Biochemist: Here are the two sequences.

The target, the bacterial ribonuclease VapC: MSTVLLDTNIVSYLFKRDTRADIYAEHLRNRELAIAVMTVAELFQWAAVRRWGEARIARLEQHLEHYTALPVDIDTCRQWATVRASRSDVGLPISPQDAWIAATALRYRLPLVTHNPDDFQQIPGLTVITEA

The starting nanobody, numbered sequentially rather than by an antibody scheme: QVQLVETGGGLVQAGGSLRLSCAASGNIRLIALMGWFRQAPGKQRELVAAIFGSGNAIYADSVKGRFTISRDNTKGSVYLQMNSLKPEDTAVYYCAAHSPRSIFWDGAYWGRGTQVTVSS

Computed backbone of the complex, before any changes:
Amino acid sequence: MSTVLLDTNIVSYLFKRDTRADIYAEHLRNRELAIAVMTVAELFQWAAVRRWGEARIARLEQHLEHYTALPVDIDTCRQWATVRASRSDVGLPISPQDAWIAATALRYRLPLVTHNPDDFQQIPGLTVITEA
Amino acid sequence: QVQLVETGGGLVQAGGSLRLSCAASGNIRLIALMGWFRQAPGKQRELVAAIFGSGNAIYADSVKGRFTISRDNTKGSVYLQMNSLKPEDTAVYYCAAHSPRSIFWDGAYWGRGTQVTVSS
């Protein structure tokens, strides 16, 4: 059994029971599932933008109990800075949000499961698992 | 609530070994990530090693290859085997259990710490 970090879109597919979640099932089965703090923030932003009621927010909170939200520390911040600087140096700037997800994966040495692998290209040390 | 109790600290000669134990009690099934931190006098507390319930582990660079973290999910215990000890490993060692609802280690559950002293 191993641990993987999930990108925000993967978590949203699982929450919505989107058919795209099915194509990731083998990568997630019998694994411990982790998420970045940024993913938690993005999911609550999604709920806020869509003006969800209390019941649907409670379902999201319950769903998040399936994942370990990994703590941020100073070394995570160093990874974030390195990721952003290195991507800028090669002309492929990475968003601050995706940089937090990548930095978390690097800090905790976890592979990242994502449906948007191009967003995470050219990040040294990052293992990406995708069915995109 | 989770309670953590460390044992196994002490005085050891450089090159020696110690095994630290941490017993966790309470709602331990919700704890996905456990670890060991250390704090030397006048220094900031630093992560030494952490381990997921899956067995995946990370280590500080300064201890990699010398220390091994392990976890018994049925007993709720975490262990740190410390080999090839150096005087710079001297510190108070703390067991920590990260809550899934906290985004910082400061919000984790902490033991009271155990002193490890490595003499030259």
């Amino acid at each position: 059994m191993s641990t993987v970090l999930l990108d925000t879109n993967i978590v949203s597919y699982l929450f919505k029971r989107d058919t795209r979640a099915d194509i990731y099932a083998e990568h997630l089965r019998n694994r411990e599932l982790a998420i970045a703090v940024m993913t938690v923030a993005e999911l609550f932003q999604w709920a806020a933008v869509r003006r969800w009621g209390e019941a649907r927010i409670a379902r999201l909170e319950q769903h998040l109990e399936h994942y370990t939200a990994l703590p941020v520390d100073i070394d995570t911040c160093r990874q974030w800075a390195t990721v952003r600087a290195s991507r800028s140096d090669v002309g492929l700037p990475i968003s601050p949000q995706d940089a937090w997800i990548a930095a978390t994966a690097l800090r905790y040495r976890l592979p990242l499961v994502t449906h948007n692998p191009d967003d995470f290209q050219q990040i040294p040390g990052l293992t990406v698992i995708t069915e995109a | 609530q989770v309670q953590l109790v460390e044992t196994g600290g002490g005085l050891v000669q450089a090159g020696g070994s110690l095994r630290l134990s941490c017993a966790a009690s309470g709602n331990i099934r919700l704890i996905a990530l456990m670890g060991w931190f250390r704090q030397a006098p006048g220094k900031q507390r630093e992560l030494v090693a952490a381990i997921f319930g899956s067995g995946n582990a990370i280590y500080a660079d300064s201890v990699k290859g010398r220390f091994t973290i392990s976890r018994d999910n049925t007993k709720g215990s975490v262990y740190l085997q410390m080999n090839s000890l150096k005087p710079e490993d001297t510190a108070v060692y703390y067991c920590a259990a990260h809550s899934p609802r906290s985004i910082f280690w400061d919000g984790a559950y902490w033991g009271r710490g155990t002193q490890v002293t490595v003499s030259s």

Where does it sit?

Structural biologist: In the model, CDR2 faces the target's N-terminus, strand residue Glu32 and the stretch from Tyr108 to Leu110. CDR1 meets the target loop around Thr68 and Pro71, and CDR3 reaches that loop and helical Val37. Every structure and outcome here is computed, with no binding measurements involved.

Biochemist: Would ordering Phe52Tyr give me a better binder?

Structural biologist: No, a far worse one is predicted. In CDR2, Phe52 packs against the target's Thr3, Glu32, Leu70, Tyr108 and Leu110. Tyrosine yields no reliable pose, perhaps because this largely nonpolar patch cannot accommodate a hydroxyl.

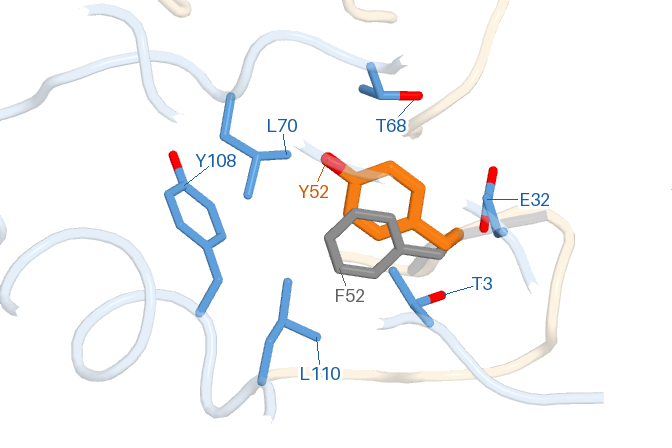
Phe52Tyr laid onto the earlier pose near target Thr3, Leu70 and Tyr108, with the old side chain gray, the new orange and target residues blue. The close-ups each come from a single predicted structure, whose polar contacts are dashed; some don't hold up in repeat predictions, and the text doesn't count them.

Biochemist: How's binding affected by Pro100Leu?

Structural biologist: Very negatively, by prediction. This CDR3 proline only grazes target Ala69, yet leucine leaves the docking uncertain. Contacts don't explain that; proline's rigid ring may shape the loop.

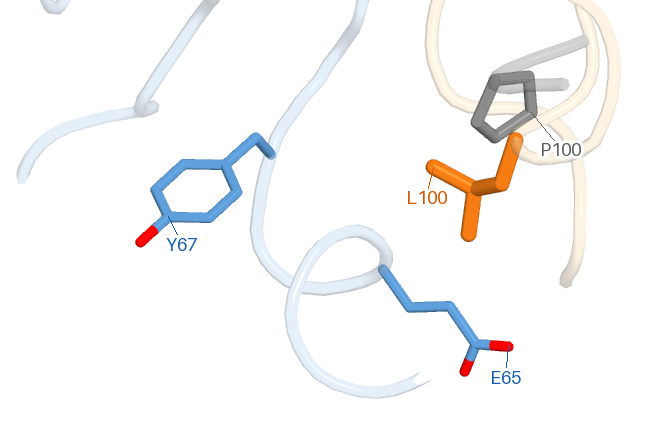
Pro100Leu with target Glu65 and Tyr67.

Biochemist: Give me a call on Asn56Ser with Ile58Gln: keep, cut or indifferent?

Structural biologist: Cut; predicted binding worsens sharply, with no dependable pose. In CDR2, Asn56 skims the target's N-terminus and Leu110, while Ile58 rests on its Tyr108 and Arg109. Polar glutamine may suit that packing poorly, but the edits aren't separated.

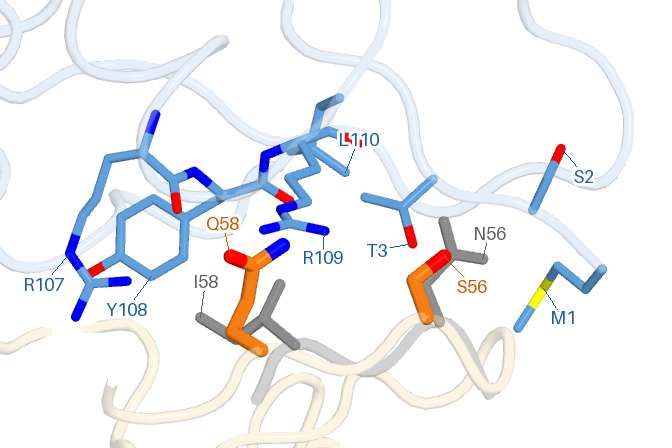
Asn56Ser and Ile58Gln with target Thr3, Tyr108, Arg109 and Leu110.

Biochemist: Would Ala32Lys plus Phe52Tyr give me a better binder?

Structural biologist: No, the expected binding is far worse. CDR1's Ala32 sits against target Thr68, but the variant has no convincing placement. Phe52Tyr does that alone, so we learn little about lysine.

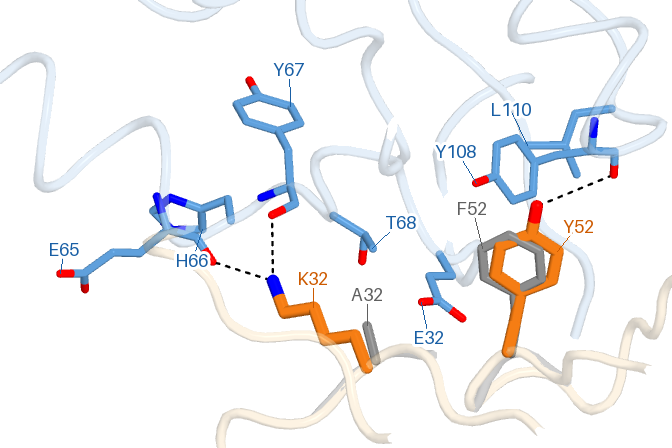
Ala32Lys and Phe52Tyr with target Glu32, Thr68 and Tyr108.

Biochemist: What do Gly53Arg and Ile58Asn do to binding?

Structural biologist: They weaken it in the prediction, and the pose becomes uncertain. Gly53's backbone hydrogen-bonds to target Glu32, and arginine might crowd that spot. Asparagine also replaces Ile58's hydrocarbon with a polar group. Either could be responsible.

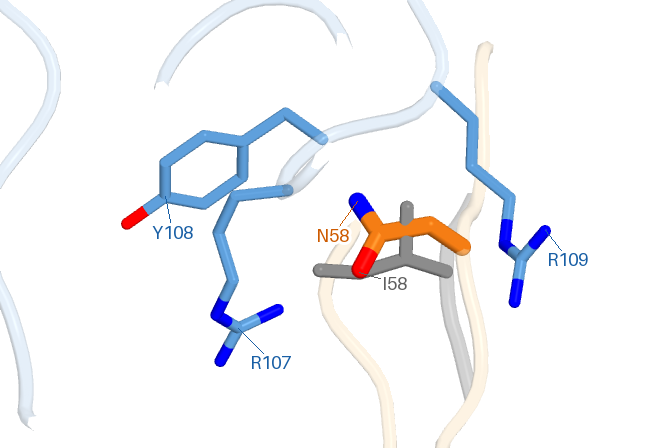
Ile58Asn with target Arg107, Tyr108 and Arg109.

Biochemist: Keep, cut or indifferent on Ala32Ser with Ile103Phe?

Structural biologist: Keep; predicted binding improves greatly, making this the working design. Serine retains alanine's packing and adds hydrogen bonds to target Glu32 and Thr68. In CDR3, Ile103 packs only on target Val37, whereas Phe103 covers Val37, Val40 and Ala69 and bonds backbone to backbone with Val72. Neighboring Phe104 also settles onto that valine. A broad ring plausibly suits this hydrophobic surface, though both edits may contribute.

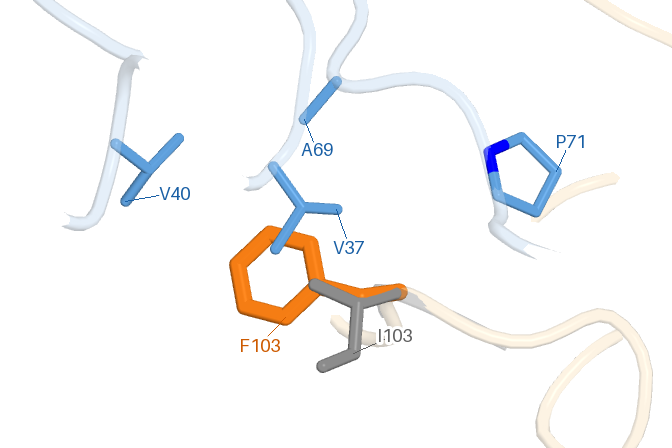
Ile103Phe with target Val37, Val40, Ala69 and Pro71.

Biochemist: Would ordering Ser32Asn with His98Val improve on that?

Structural biologist: No, it's predicted to bind far worse. Asparagine still touches target Thr68 but loses serine's hydrogen bonds. In CDR3, valine keeps His98's packing on target Pro71 but drops its hydrogen bond to Ala69's backbone. The binder's Leu33 and Ser54 lose packing too, so the damage may be shared.

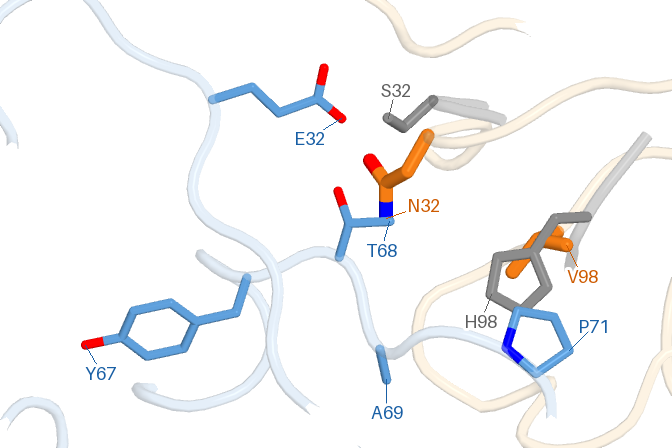
Ser32Asn and His98Val with target Glu32, Thr68, Ala69 and Pro71.

Biochemist: How's binding affected by Ile58His with Phe103Leu?

Structural biologist: Very badly, the model suggests, and no trustworthy pose emerges. Ile58's packing on target Tyr108 and Arg109 and Phe103's cover of Val37 and Val40 are both at stake. Leucine offers less surface and histidine is more polar; I can't divide the blame.

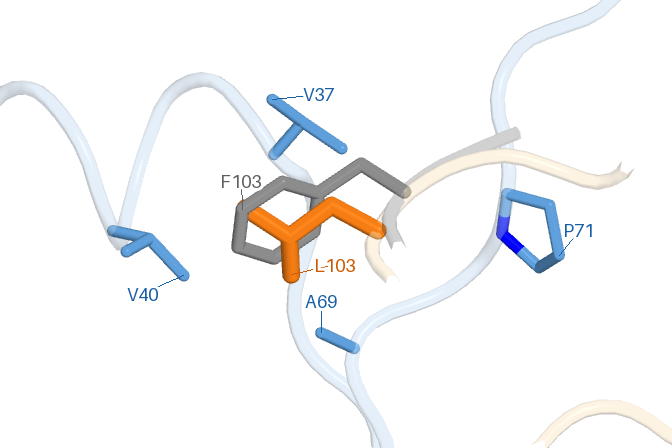
Phe103Leu with target Val37, Val40, Ala69 and Pro71.

Biochemist: Your call on His98Lys?

Structural biologist: Cut; predicted binding worsens. Lysine preserves the contacts with target Ala69 and Pro71, and the binder's Arg101 even gains a salt bridge to target Glu65. However, Ser54 loses packing on target Glu32, and Phe104 on Val72. The contacts give no clear explanation, though a compact ring may seat the loop better.

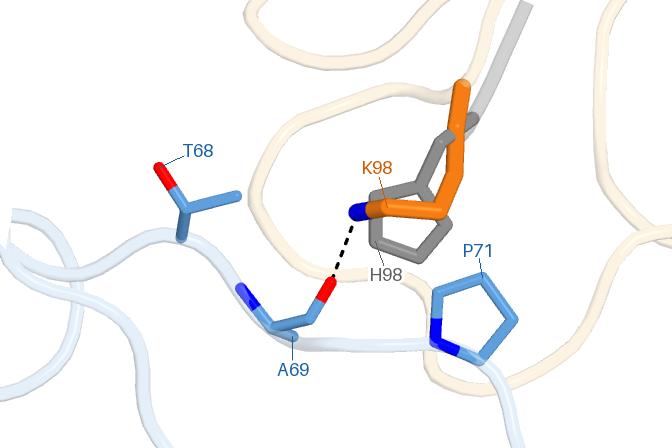
His98Lys with target Thr68, Ala69 and Pro71.

Biochemist: Would Ser32Asp with Ala108Gly give me a better binder?

Structural biologist: Yes, a better one is predicted, and it becomes the working design. Aspartate trades serine's bonds to target Glu32 and Thr68 for one to Thr3, and lies against Glu32 despite their like charges. The binder's Asn56 gains bonds to the backbone of target Tyr108 and Arg109, while Ser54 loses its bonds. CDR3 position 108 makes no lasting contact before or after, so glycine could be acting through loop shape. Neither edit earns sole credit.

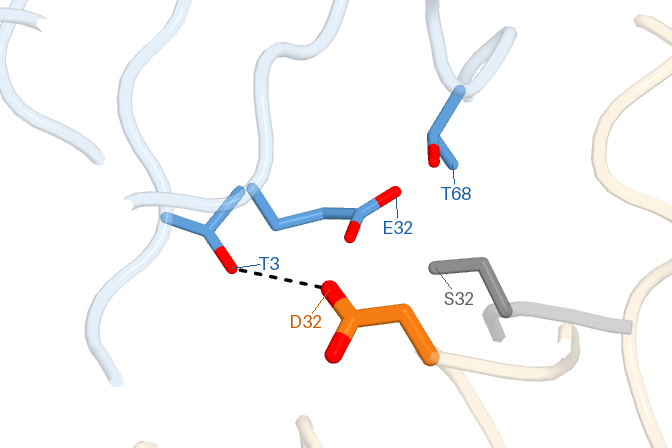
Ser32Asp with target Thr3, Glu32 and Thr68.

Biochemist: How does binding respond to Ser54Met with Pro100Tyr?

Structural biologist: It falls steeply in the prediction. Ser54 now only brushes the target's N-terminus, while methionine packs on its Met1, Arg31 and Glu32. Tyrosine reaches target Glu65 but gives up Pro100's packing on Thr68 and backbone bond with Ala69. Given Pro100Leu, I suspect losing proline, without clearing methionine.

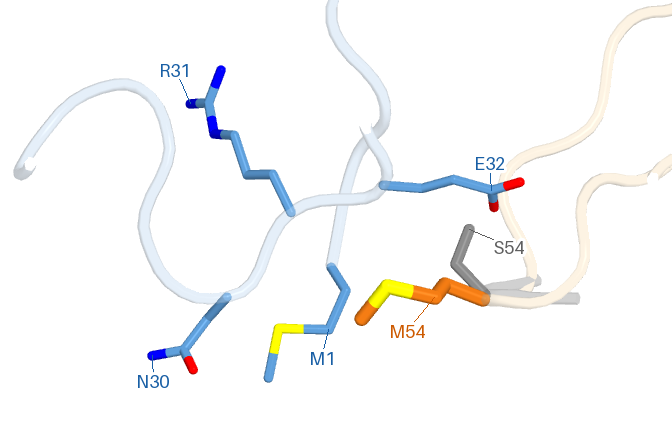
Ser54Met with target Met1, Arg31 and Glu32, the old binder laid onto the new pose.

Biochemist: Keep, cut or indifferent on Asp32Leu with Ser102Thr?

Structural biologist: Indifferent; predicted binding is about flat, so the working design stays. Leucine packs on target Glu32 and Thr68, removing both the like-charge pairing and the bond to Thr3. Ser54 regains its hydrogen bonds, while Pro100 loses contacts. In CDR3, Thr102 merely skims target Ala69, as serine does. Binder position 32 apparently needn't be acidic.

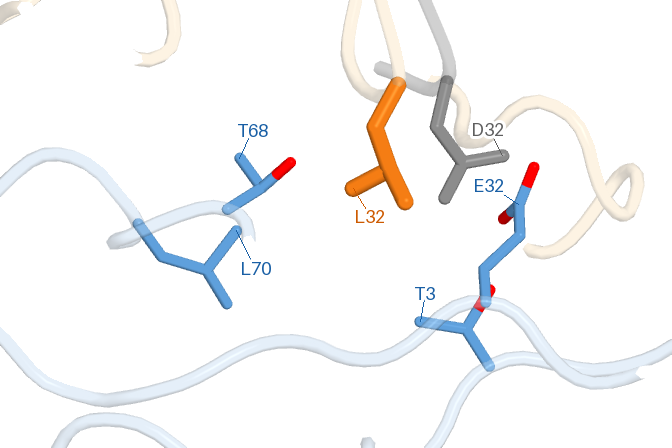
Asp32Leu with target Thr3, Glu32, Thr68 and Leu70.

Biochemist: Would ordering Phe103Ala with Phe104Leu get me a better binder?

Structural biologist: No, a far worse one is expected. Phe103 here spans target Ile35, Ala36, Val37, Val40 and Ala69; alanine keeps only Val37 and the backbone bond with Val72. Binder position 104 grazes target Pro71 and Val72 either way, so losing Phe103's ring is the likelier cause.

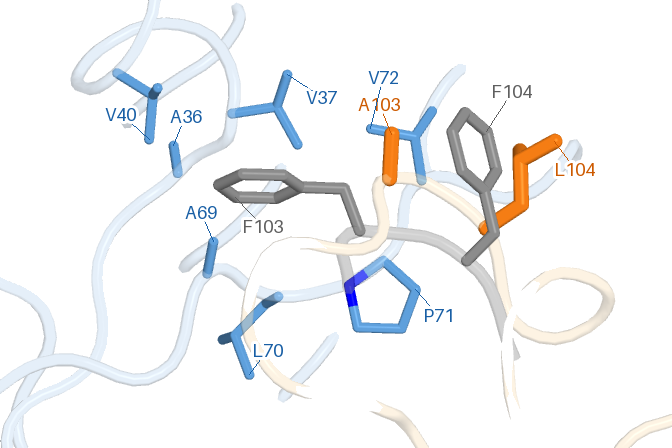
Phe103Ala and Phe104Leu with target Val37, Val40, Pro71 and Val72.

Biochemist: How's binding affected by Leu33Phe with Ile58Arg?

Structural biologist: Very negatively, in a prediction with no settled pose. CDR1's Leu33 packs on target Pro71 and Tyr108, where phenylalanine may be too bulky. Arginine would swap Ile58's nonpolar contact for a positive charge beside target Arg109. Both explanations are plausible.

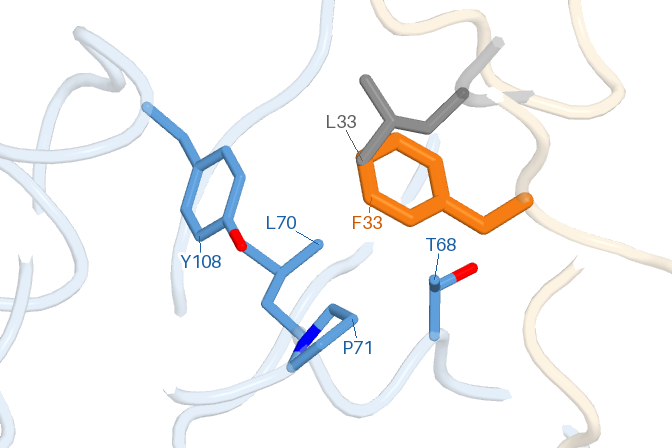
Leu33Phe with target Thr68, Leu70, Pro71 and Tyr108.

Biochemist: Give me a call on Asn56His.

Structural biologist: Keep; predicted binding improves, and this is the new working design. Histidine retains asparagine's hydrogen bonds to the backbone of target Tyr108 and Arg109 and adds packing on Arg109 and Leu110. A polar ring can do both jobs, which probably explains the gain. Meanwhile, Asp32 shifts its bond from target Thr3 to Thr68, and Gly53 bonds to target Glu32 again.

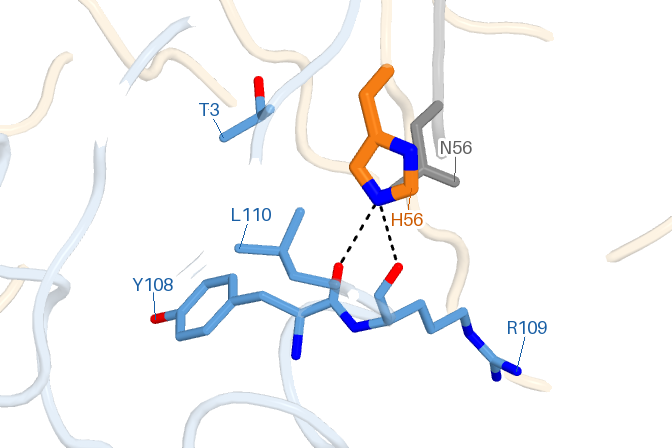
Asn56His with target Thr3, Tyr108, Arg109 and Leu110.

Biochemist: Would Trp105Val give me a better binder?

Structural biologist: No, the predicted binder is far worse. Both side chains touch target Pro71, but with valine, Phe103 loses its backbone bond with target Val72. The large indole probably braces CDR3 against that loop.

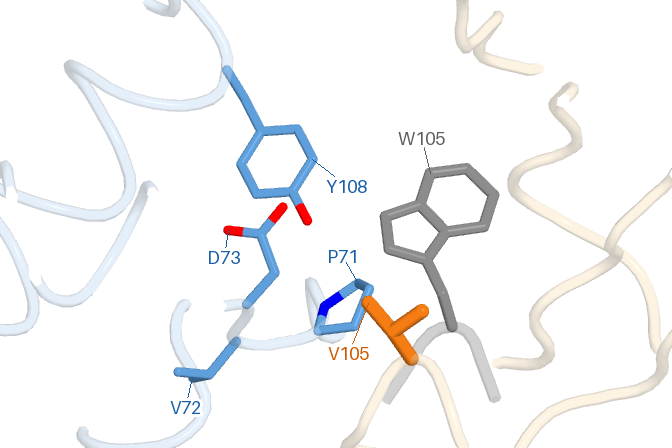
Trp105Val with target Pro71, Val72, Asp73 and Tyr108.

Biochemist: Which design comes out best overall?

Structural biologist: The one carrying Ala32Asp, Asn56His, Ile103Phe and Ala108Gly. It has a confidently modelled interface and is predicted to bind far better than the start.

Its sequence: QVQLVETGGGLVQAGGSLRLSCAASGNIRLIDLMGWFRQAPGKQRELVAAIFGSGHAIYADSVKGRFTISRDNTKGSVYLQMNSLKPEDTAVYYCAAHSPRSFFWDGGYWGRGTQVTVSS

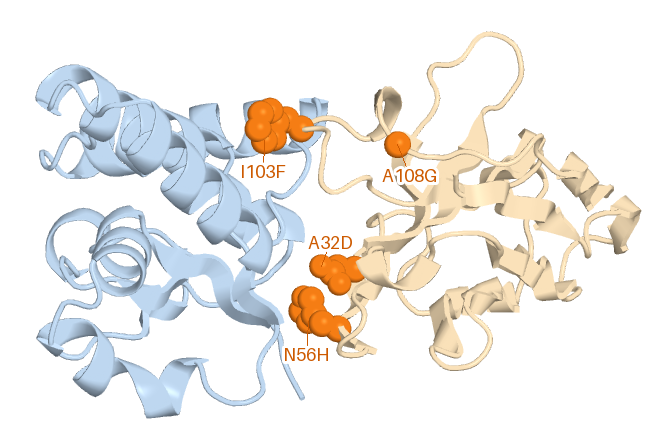
The final complex, target pale blue and binder pale orange, with side chains that differ from the start as orange spheres.

Biochemist: So what does this target want from a binder?

Structural biologist: The predictions favor hydrophobic cover supported by hydrogen bonds to exposed backbone. That means Phe52 against the target's Leu70 and Tyr108, Phe103 over its Val37 and Val40, and Trp105 on its Pro71. Histidines suit binder positions 56 and 98, where they both pack and bond to target backbone. Pro100 seems to matter for loop shape, while binder position 32 accepts varied chemistry.

They disfavor tyrosine at binder position 52, lysine at 98, replacing Pro100 and shrinking Trp105. Keeping Phe103 large, Ile58 nonpolar, and Leu33 and Gly53 unchanged also looks prudent, although that evidence comes only from paired edits.